The starting design was a 125-residue nanobody, modelled with all three CDR loops against a patch of helix and loop on a GntR family regulatory protein from Pseudonocardiaceae.

The target sequence: MYRQVADDIAAMVKSGELEQGSRLPAEYELMEIYAVSRPTIRSAMAELSKAGVVAVVRGRGTYVKRRS

The starting nanobody: DVQLVESGGGLVQPGGSLRLSCAASGFGSGFAIMGWFRQAPGKEREFIGAIIWKVGKTYYADSEQGRFTISRDNSKNTLYLQMNSLRPEDTAVYYCAKRDEFSLAEIRSLGYAYWGQGTLVTVSS

Backbone model:
């Protein structure tokens, strides 16, 4: 479940459907969009962060990382 | 830039069906939120429903009675509104719209950033 969410977001970043530096929907919005639990979204975001795809910025949200 | 062009409007008899199209361009699809609205003569613009482009999840107005269905075709960059069991009260100009920012809380509001020119639907015997 969480891997499918992570893979979908990663694919959108790779394709350019999600621009570098852009902000993702909030955690509760992602829960509704994908119809999954909060732990599932949190696991997906952790996977994406570990892979360098997104950055979680407390108080500001989750952003697509820029590539140098 | 973002361009939205509605089509498919026309005259239809009560009980009939019609499918509206919205050709969309100038933005990345991702989590884009697109909506359908209508405005009957002498009335305020009214939310019909919205879709989150990539995942296809739809949201409809609370007053929606199941007669309208929103869909999209990624390969054609086209948003659709399927309208069934049409009534004279459905006579209106129908608009597609796109939000600038993602917001589920505002998905039913009139605060969409980009609007098409509209397509007229007339339901009359």
């Amino acid at each position: 479940m969480y891997r499918q969410v992570a893979d979908d977001i990663a694919a959108m970043v790779k394709s350019g459907e999600l621009e570098q530096g852009s902000r993702l929907p909030a955690e509760y919005e992602l829960m509704e969009i994908y119809a999954v639990s909060r732990p599932t979204i949190r696991s997906a975001m952790a996977e994406l962060s570990k892979a360098g795809v997104v950055a979680v910025v407390r108080g500001r949200g989750t952003y697509v990382k820029r590539r140098s | 830039d973002v361009q939205l062009v509605e089509s498919g409007g026309g005259l239809v008899q009560p009980g009939g069906s019609l499918r509206l199209s919205c050709a969309a361009s100038g933005f990345g699809s991702g989590f884009a939120i697109m909506g359908w609205f209508r405005q009957a003569p002498g009335k305020e613009r009214e939310f019909i429903g919205a879709i989150i482009w990539k995942v296809g999840k739809t949201y409809y107005a609370d007053s929606e009675q199941g007669r309208f269905t929103i869909s999209r075709d990624n390969s054609k960059n086209t948003l659709y509104l399927q309208m069934n069991s049409l009534r004279p009260e459905d006579t209106a100009v129908y608009y597609c719209a796109k939000r600038d920012e993602f917001s589920l809380a505002e998905i039913r509001s009139l605060g969409y950033a980009y609007w098409g020119q509209g397509t007229l639907v007339t339901v009359s015997s």

Every structure and binding outcome here came from prediction, and none was measured. Residues are numbered sequentially along each chain, not by an antibody scheme.

In CDR1, the binder's F31 sat among the target's M12, L18, P25, L30, I33 and Y34, while S29 hydrogen-bonded to target E17. In CDR2, I52 and V55 leaned on target I33, K54 formed a salt bridge with target E17, and K57 and Y59 met target E32. From CDR3, F102 lay against target P25, E29 and I33, and L104 against target E29 and E32.

The first variant changed S to T at position 103 in CDR3, where the serine only grazed target E29. Predicted affinity was essentially unchanged, and the starting design remained the running best. Threonine made the same glancing contact, so its extra methyl group probably had little to act on.

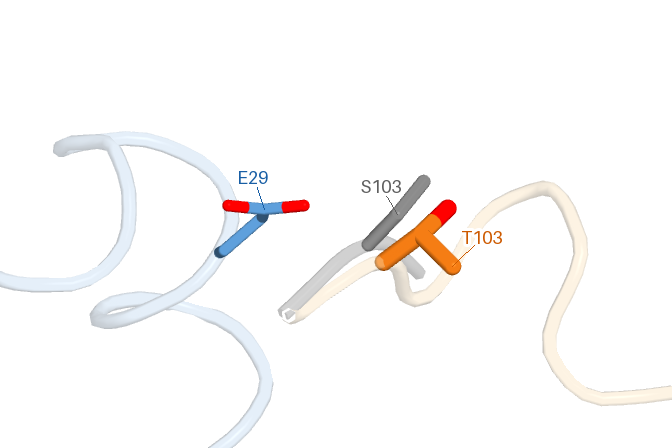
S to T at position 103 near target E29, with the old side chain in gray, the new one in orange and the target in blue. The close-ups each come from a single predicted structure, whose polar contacts are dashed; the description keeps to bonds found in a majority of the models.

Next came R to Q at position 99, a CDR3 residue with no lasting contact with the target. The calculation had no real preference, and the mutation was not kept. Glutamine stayed out of the interface too. A salt bridge appeared between binder K57 and target E32, with no evident net benefit.

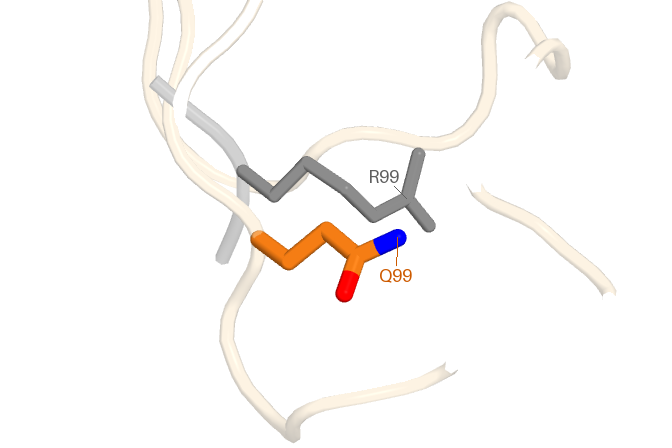
R to Q at position 99, with no target residue near enough to draw.

The third variant combined K to Y at position 57 with L to Y at position 104. The lysine had rested on target E32, while the leucine touched target E29 and E32 and hydrogen-bonded to E29 through its backbone. The pair was strongly disfavored by the calculation and dropped. The nanobody could no longer be placed reliably on the target. The rings may have crowded the helix, but this variant alone could not assign the blame.

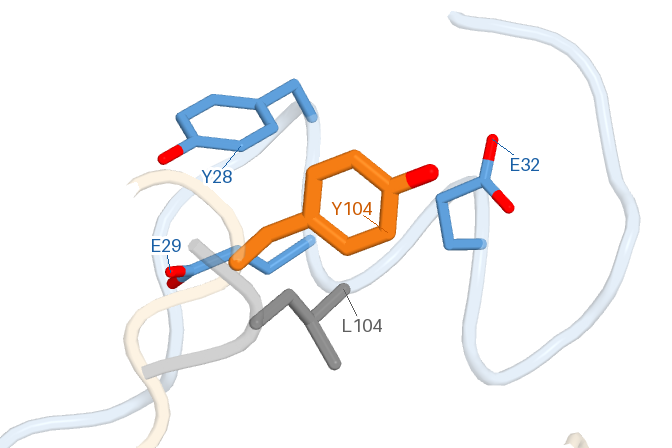
L to Y at position 104, shown with target Y28, E29 and E32.

In CDR1, G to A at position 28 replaced a glycine that had no consistent contact with the target. Predicted affinity increased, making this the running best. The alanine settled against target E17 and E19, which suggests that a side chain here could reach loop surface that glycine left uncovered.

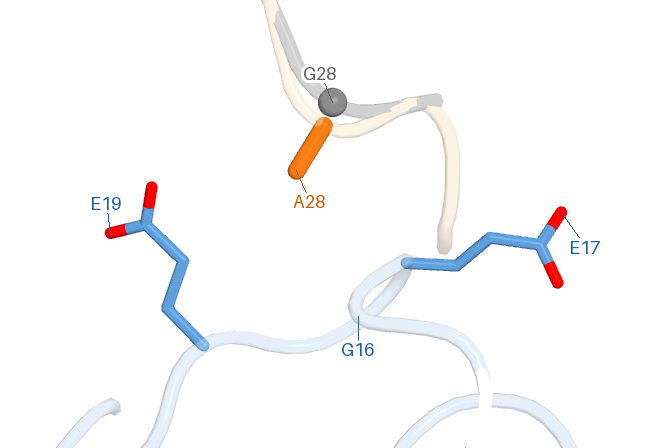
G to A at position 28, beside target G16, E17 and E19.

On that background, F to Y at position 31 added a hydroxyl to the ring lodged among target M12, L18, P25, L30, I33 and Y34. Predicted affinity held about level, and phenylalanine stayed. Tyrosine kept most of those neighbours and hydrogen-bonded to target Y34, but lost touch with L30. The new bond may have just offset the cost of putting a polar group in a greasy site.

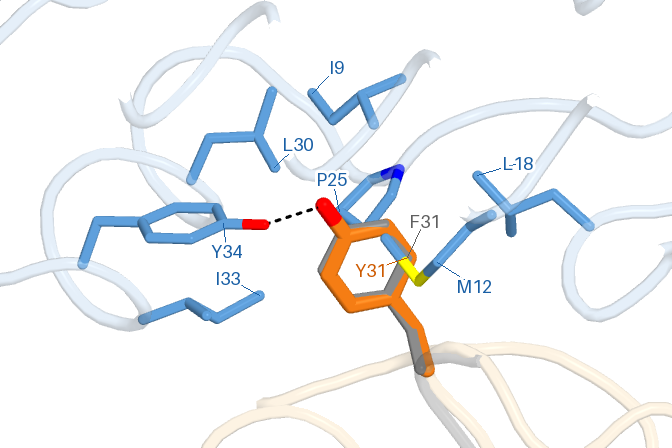
F to Y at position 31, among target I9, M12, L18, P25, L30, I33 and Y34.

The next variant paired A to R at position 28 with M to L at position 34. The alanine had touched target E17 and E19, whereas the methionine had no regular partner on the target. The calculation favored the pair, and both mutations entered the running best. Arginine hydrogen-bonded to the backbone of target G16 and lay against E19, forming a salt bridge with it, while leucine stayed clear of the interface. A positive charge beside an acidic loop is a plausible explanation, although neither mutation was tested alone.

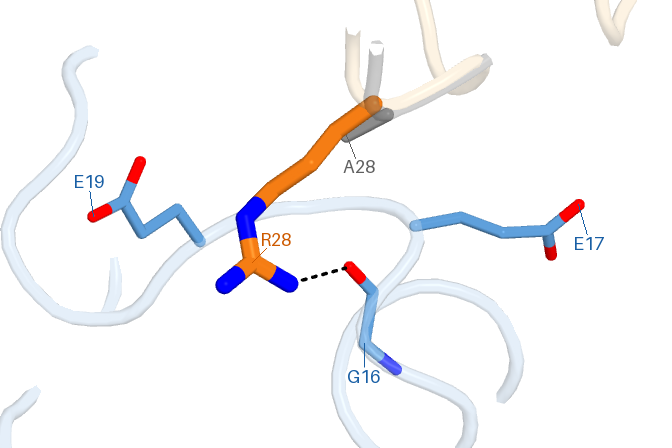
A to R at position 28, beside target G16, E17 and E19.

G to D at position 30 altered a CDR1 glycine whose backbone hydrogen-bonded to the backbone of target E17. Predicted affinity decreased sharply, so glycine was retained. The aspartate touched target L18, but the backbone bond was gone, as was the bond from binder S29 to target E17. Such a close approach of two backbones probably left little room for a side chain, especially a negative one near glutamates.

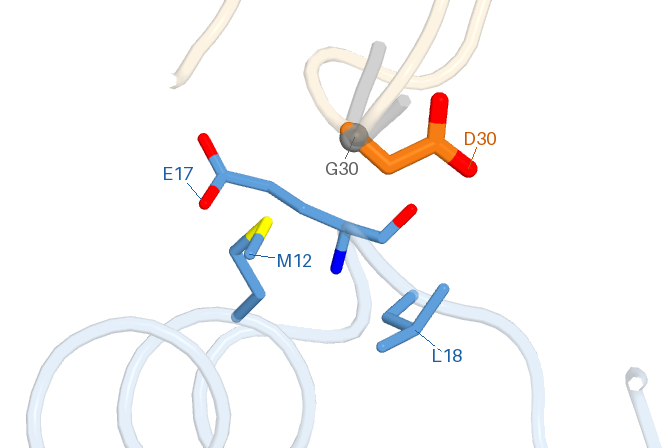
G to D at position 30, shown with target M12, E17 and L18.

In CDR3, L to R at position 104 replaced the leucine lying across target E29 and E32. This variant was heavily disfavored by the calculation and set aside. Arginine preserved the leucine's contacts and even added a salt bridge to target E32, but binder Y59 lost its hydrogen bond to that glutamate. The longer side chain may have disturbed a snug arrangement by competing for a partner already in use.

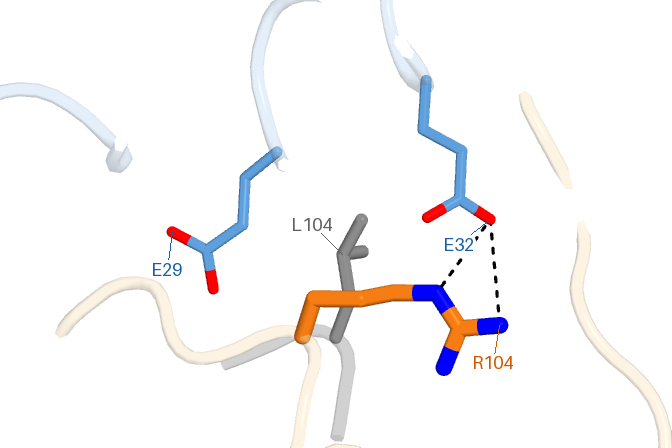
L to R at position 104, next to target E29 and E32.

K to R at position 57 exchanged one positive residue for another in CDR2, where the lysine now touched target E32 and I33. Predicted affinity hardly moved, and the running best kept its lysine. Arginine gave up that packing for a hydrogen bond to the backbone of target E32, apparently an even trade.

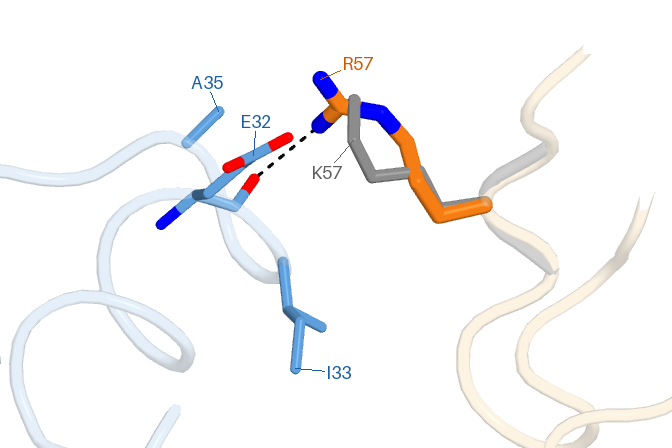
K to R at position 57, near target E32, I33 and A35.

Then came S to F at position 29, replacing the CDR1 serine that hydrogen-bonded to target E17. Predicted affinity increased, and the variant became the running best. The phenylalanine merely brushed target E17, while over in CDR3 the binder's L104 gained contact with target I33. The local contacts do not explain the gain, though a small shift in how the nanobody sat is possible.

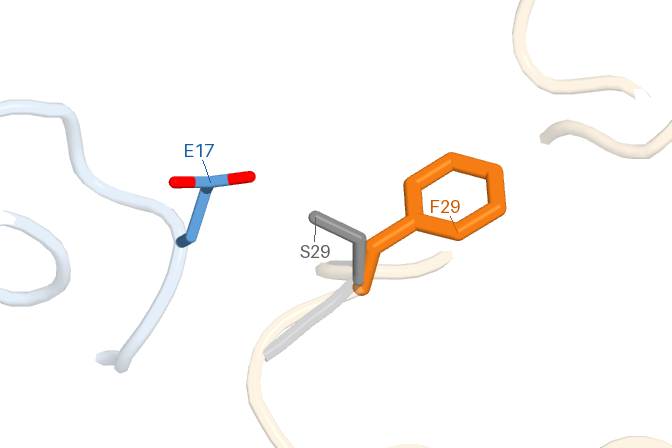
S to F at position 29, beside target E17.

Y to N at position 59 shortened a CDR2 residue that both pressed against target E32 and hydrogen-bonded to it. The result was a large decrease in predicted affinity, and tyrosine stayed. Asparagine made no lasting contact with the target. Binder K57 traded its packing on target E32 for a bond to that residue's backbone, binder F31 lost target I9, and binder I52 lost target I33. The tyrosine's reach seems to have helped seat the wider interface.

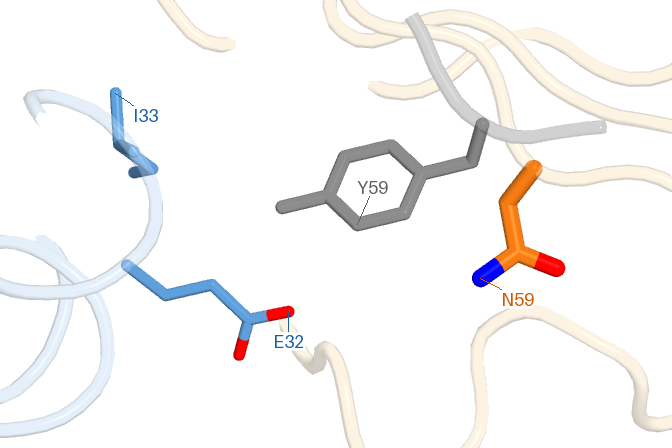
Y to N at position 59, shown with target E32 and I33.

L to Y at position 104 was then tried alone. By now the leucine touched target E29, E32 and I33, and its backbone still bonded to E29. The calculation strongly disfavored the mutation, which was discarded. No dependable binding pose emerged, so this tyrosine could unsettle the model without any change at position 57. Together with the arginine result, that suggests a site suited to leucine and intolerant of larger, more polar side chains.

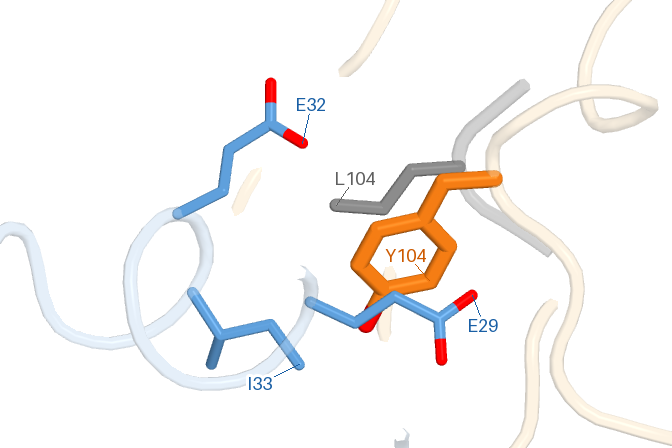
L to Y at position 104, shown with target E29, E32 and I33.

Another variant joined R to T at position 28 with F to V at position 102. In the running best, the arginine bonded to the backbone of target G16 and lay against E17 and E19, and the phenylalanine covered target P25, E29 and I33. Predicted affinity decreased steeply, and neither mutation was kept. Threonine retained only target E19, and valine only target P25. Binder F31 lost target I9 and binder L104 lost target I33, though binder K57 gained a bond to the backbone of target E32. Both shorter side chains covered less surface, so either could have contributed.

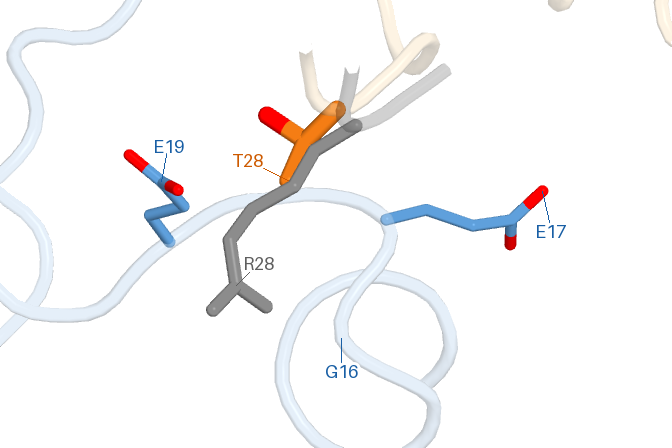
R to T at position 28, beside target G16, E17 and E19.

F to L at position 102 swapped that same ring, spanning target P25, E29 and I33, for a branched hydrophobic side chain. It was disfavored by a wide margin in the calculation, leaving the running best unchanged. Like valine, leucine reached only target P25. Hydrophobicity alone appears insufficient here, and the breadth of the ring was probably needed to bridge the target's loop and helix.

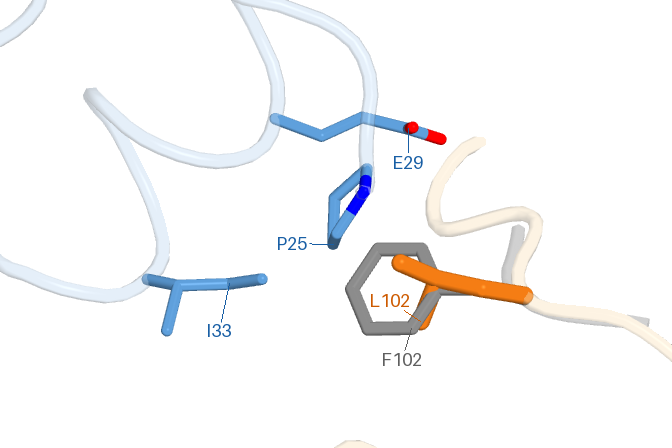
F to L at position 102, near target P25, E29 and I33.

In CDR2, V to Y at position 55 enlarged a residue resting on target I33 and Y34. Predicted affinity decreased greatly, and valine was retained. Tyrosine kept those contacts and hydrogen-bonded to target D8, which also formed a salt bridge with binder K54. However, binder F31 came away from target I9 and L30, and binder I52 from target I33. The large ring may have gained polar contacts at the edge while prying open the hydrophobic centre.

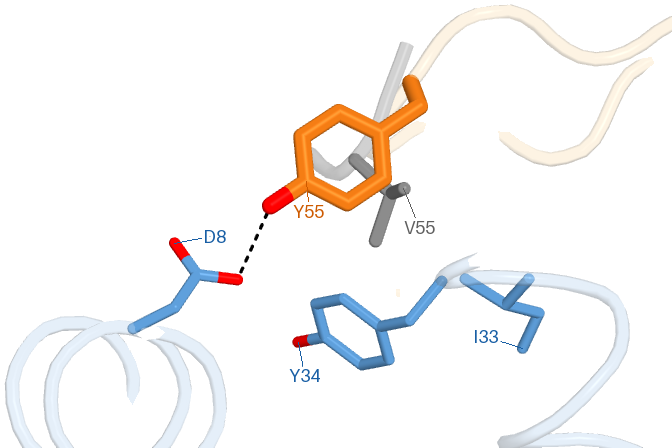
V to Y at position 55, shown with target D8, I33 and Y34.

F to E at position 102 was combined with L to Y at position 104. The phenylalanine had covered target P25, E29 and I33, and the leucine target E29, E32 and I33. The calculation strongly disfavored this variant, and it was not carried forward. Its pose was too uncertain for contacts to be read. A glutamate near target E29 could be repelled, but the tyrosine had already been damaging alone, so the glutamate's share is unknown.

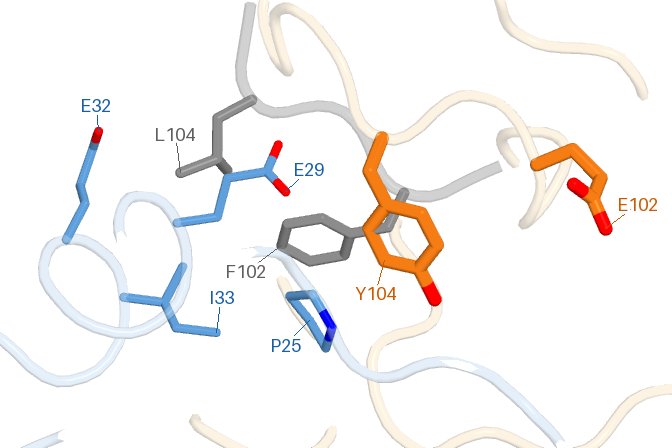
F to E at position 102 and L to Y at position 104, laid onto the earlier design's pose beside target P25, E29, E32 and I33.

The best design overall differed from the start by G to R at position 28, S to F at position 29 and M to L at position 34, all in CDR1. Its predicted affinity was far higher than the starting design's, and its interface was modelled with confidence.

Its sequence: DVQLVESGGGLVQPGGSLRLSCAASGFRFGFAILGWFRQAPGKEREFIGAIIWKVGKTYYADSEQGRFTISRDNSKNTLYLQMNSLRPEDTAVYYCAKRDEFSLAEIRSLGYAYWGQGTLVTVSS

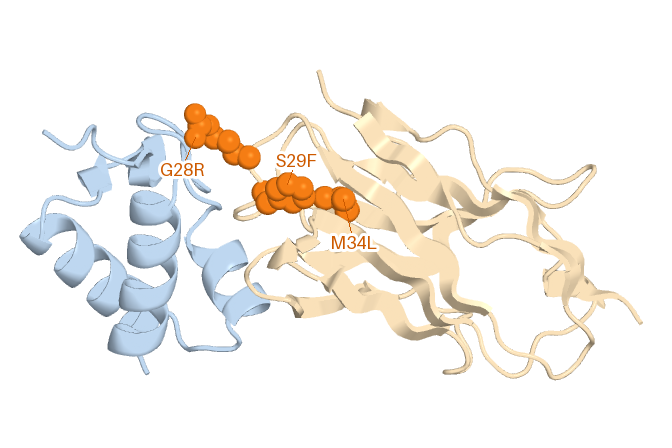
The whole final complex, with the target in pale blue, the binder in pale orange and the side chains that differ from the start as orange spheres.

For this target, the predictions favor a hydrophobic centre built on an aromatic ring at binder position 31, where phenylalanine and tyrosine fared alike, with I52 and a compact V55 against target I33. Along the same helix, they favor a broad phenylalanine at binder position 102, leucine at 104, and a tyrosine at 59 that reaches target E32. At the target's acidic loop, from G16 to E19, they favor glycine at binder position 30 for a close backbone approach and a side chain at 28, where arginine did best in the company of leucine at 34. Phenylalanine is preferred to serine at binder position 29 for unclear reasons, while the swaps tried singly at 57, 99 and 103 made little difference.

The changes to avoid, according to the calculation, are shrinking the binder's rings at 59 and 102, putting aspartate at 30, and placing larger, more polar residues at 55 or 104. A new hydrogen bond or salt bridge did not raise predicted affinity when it came at the expense of the central packing or of the bond between binder Y59 and target E32.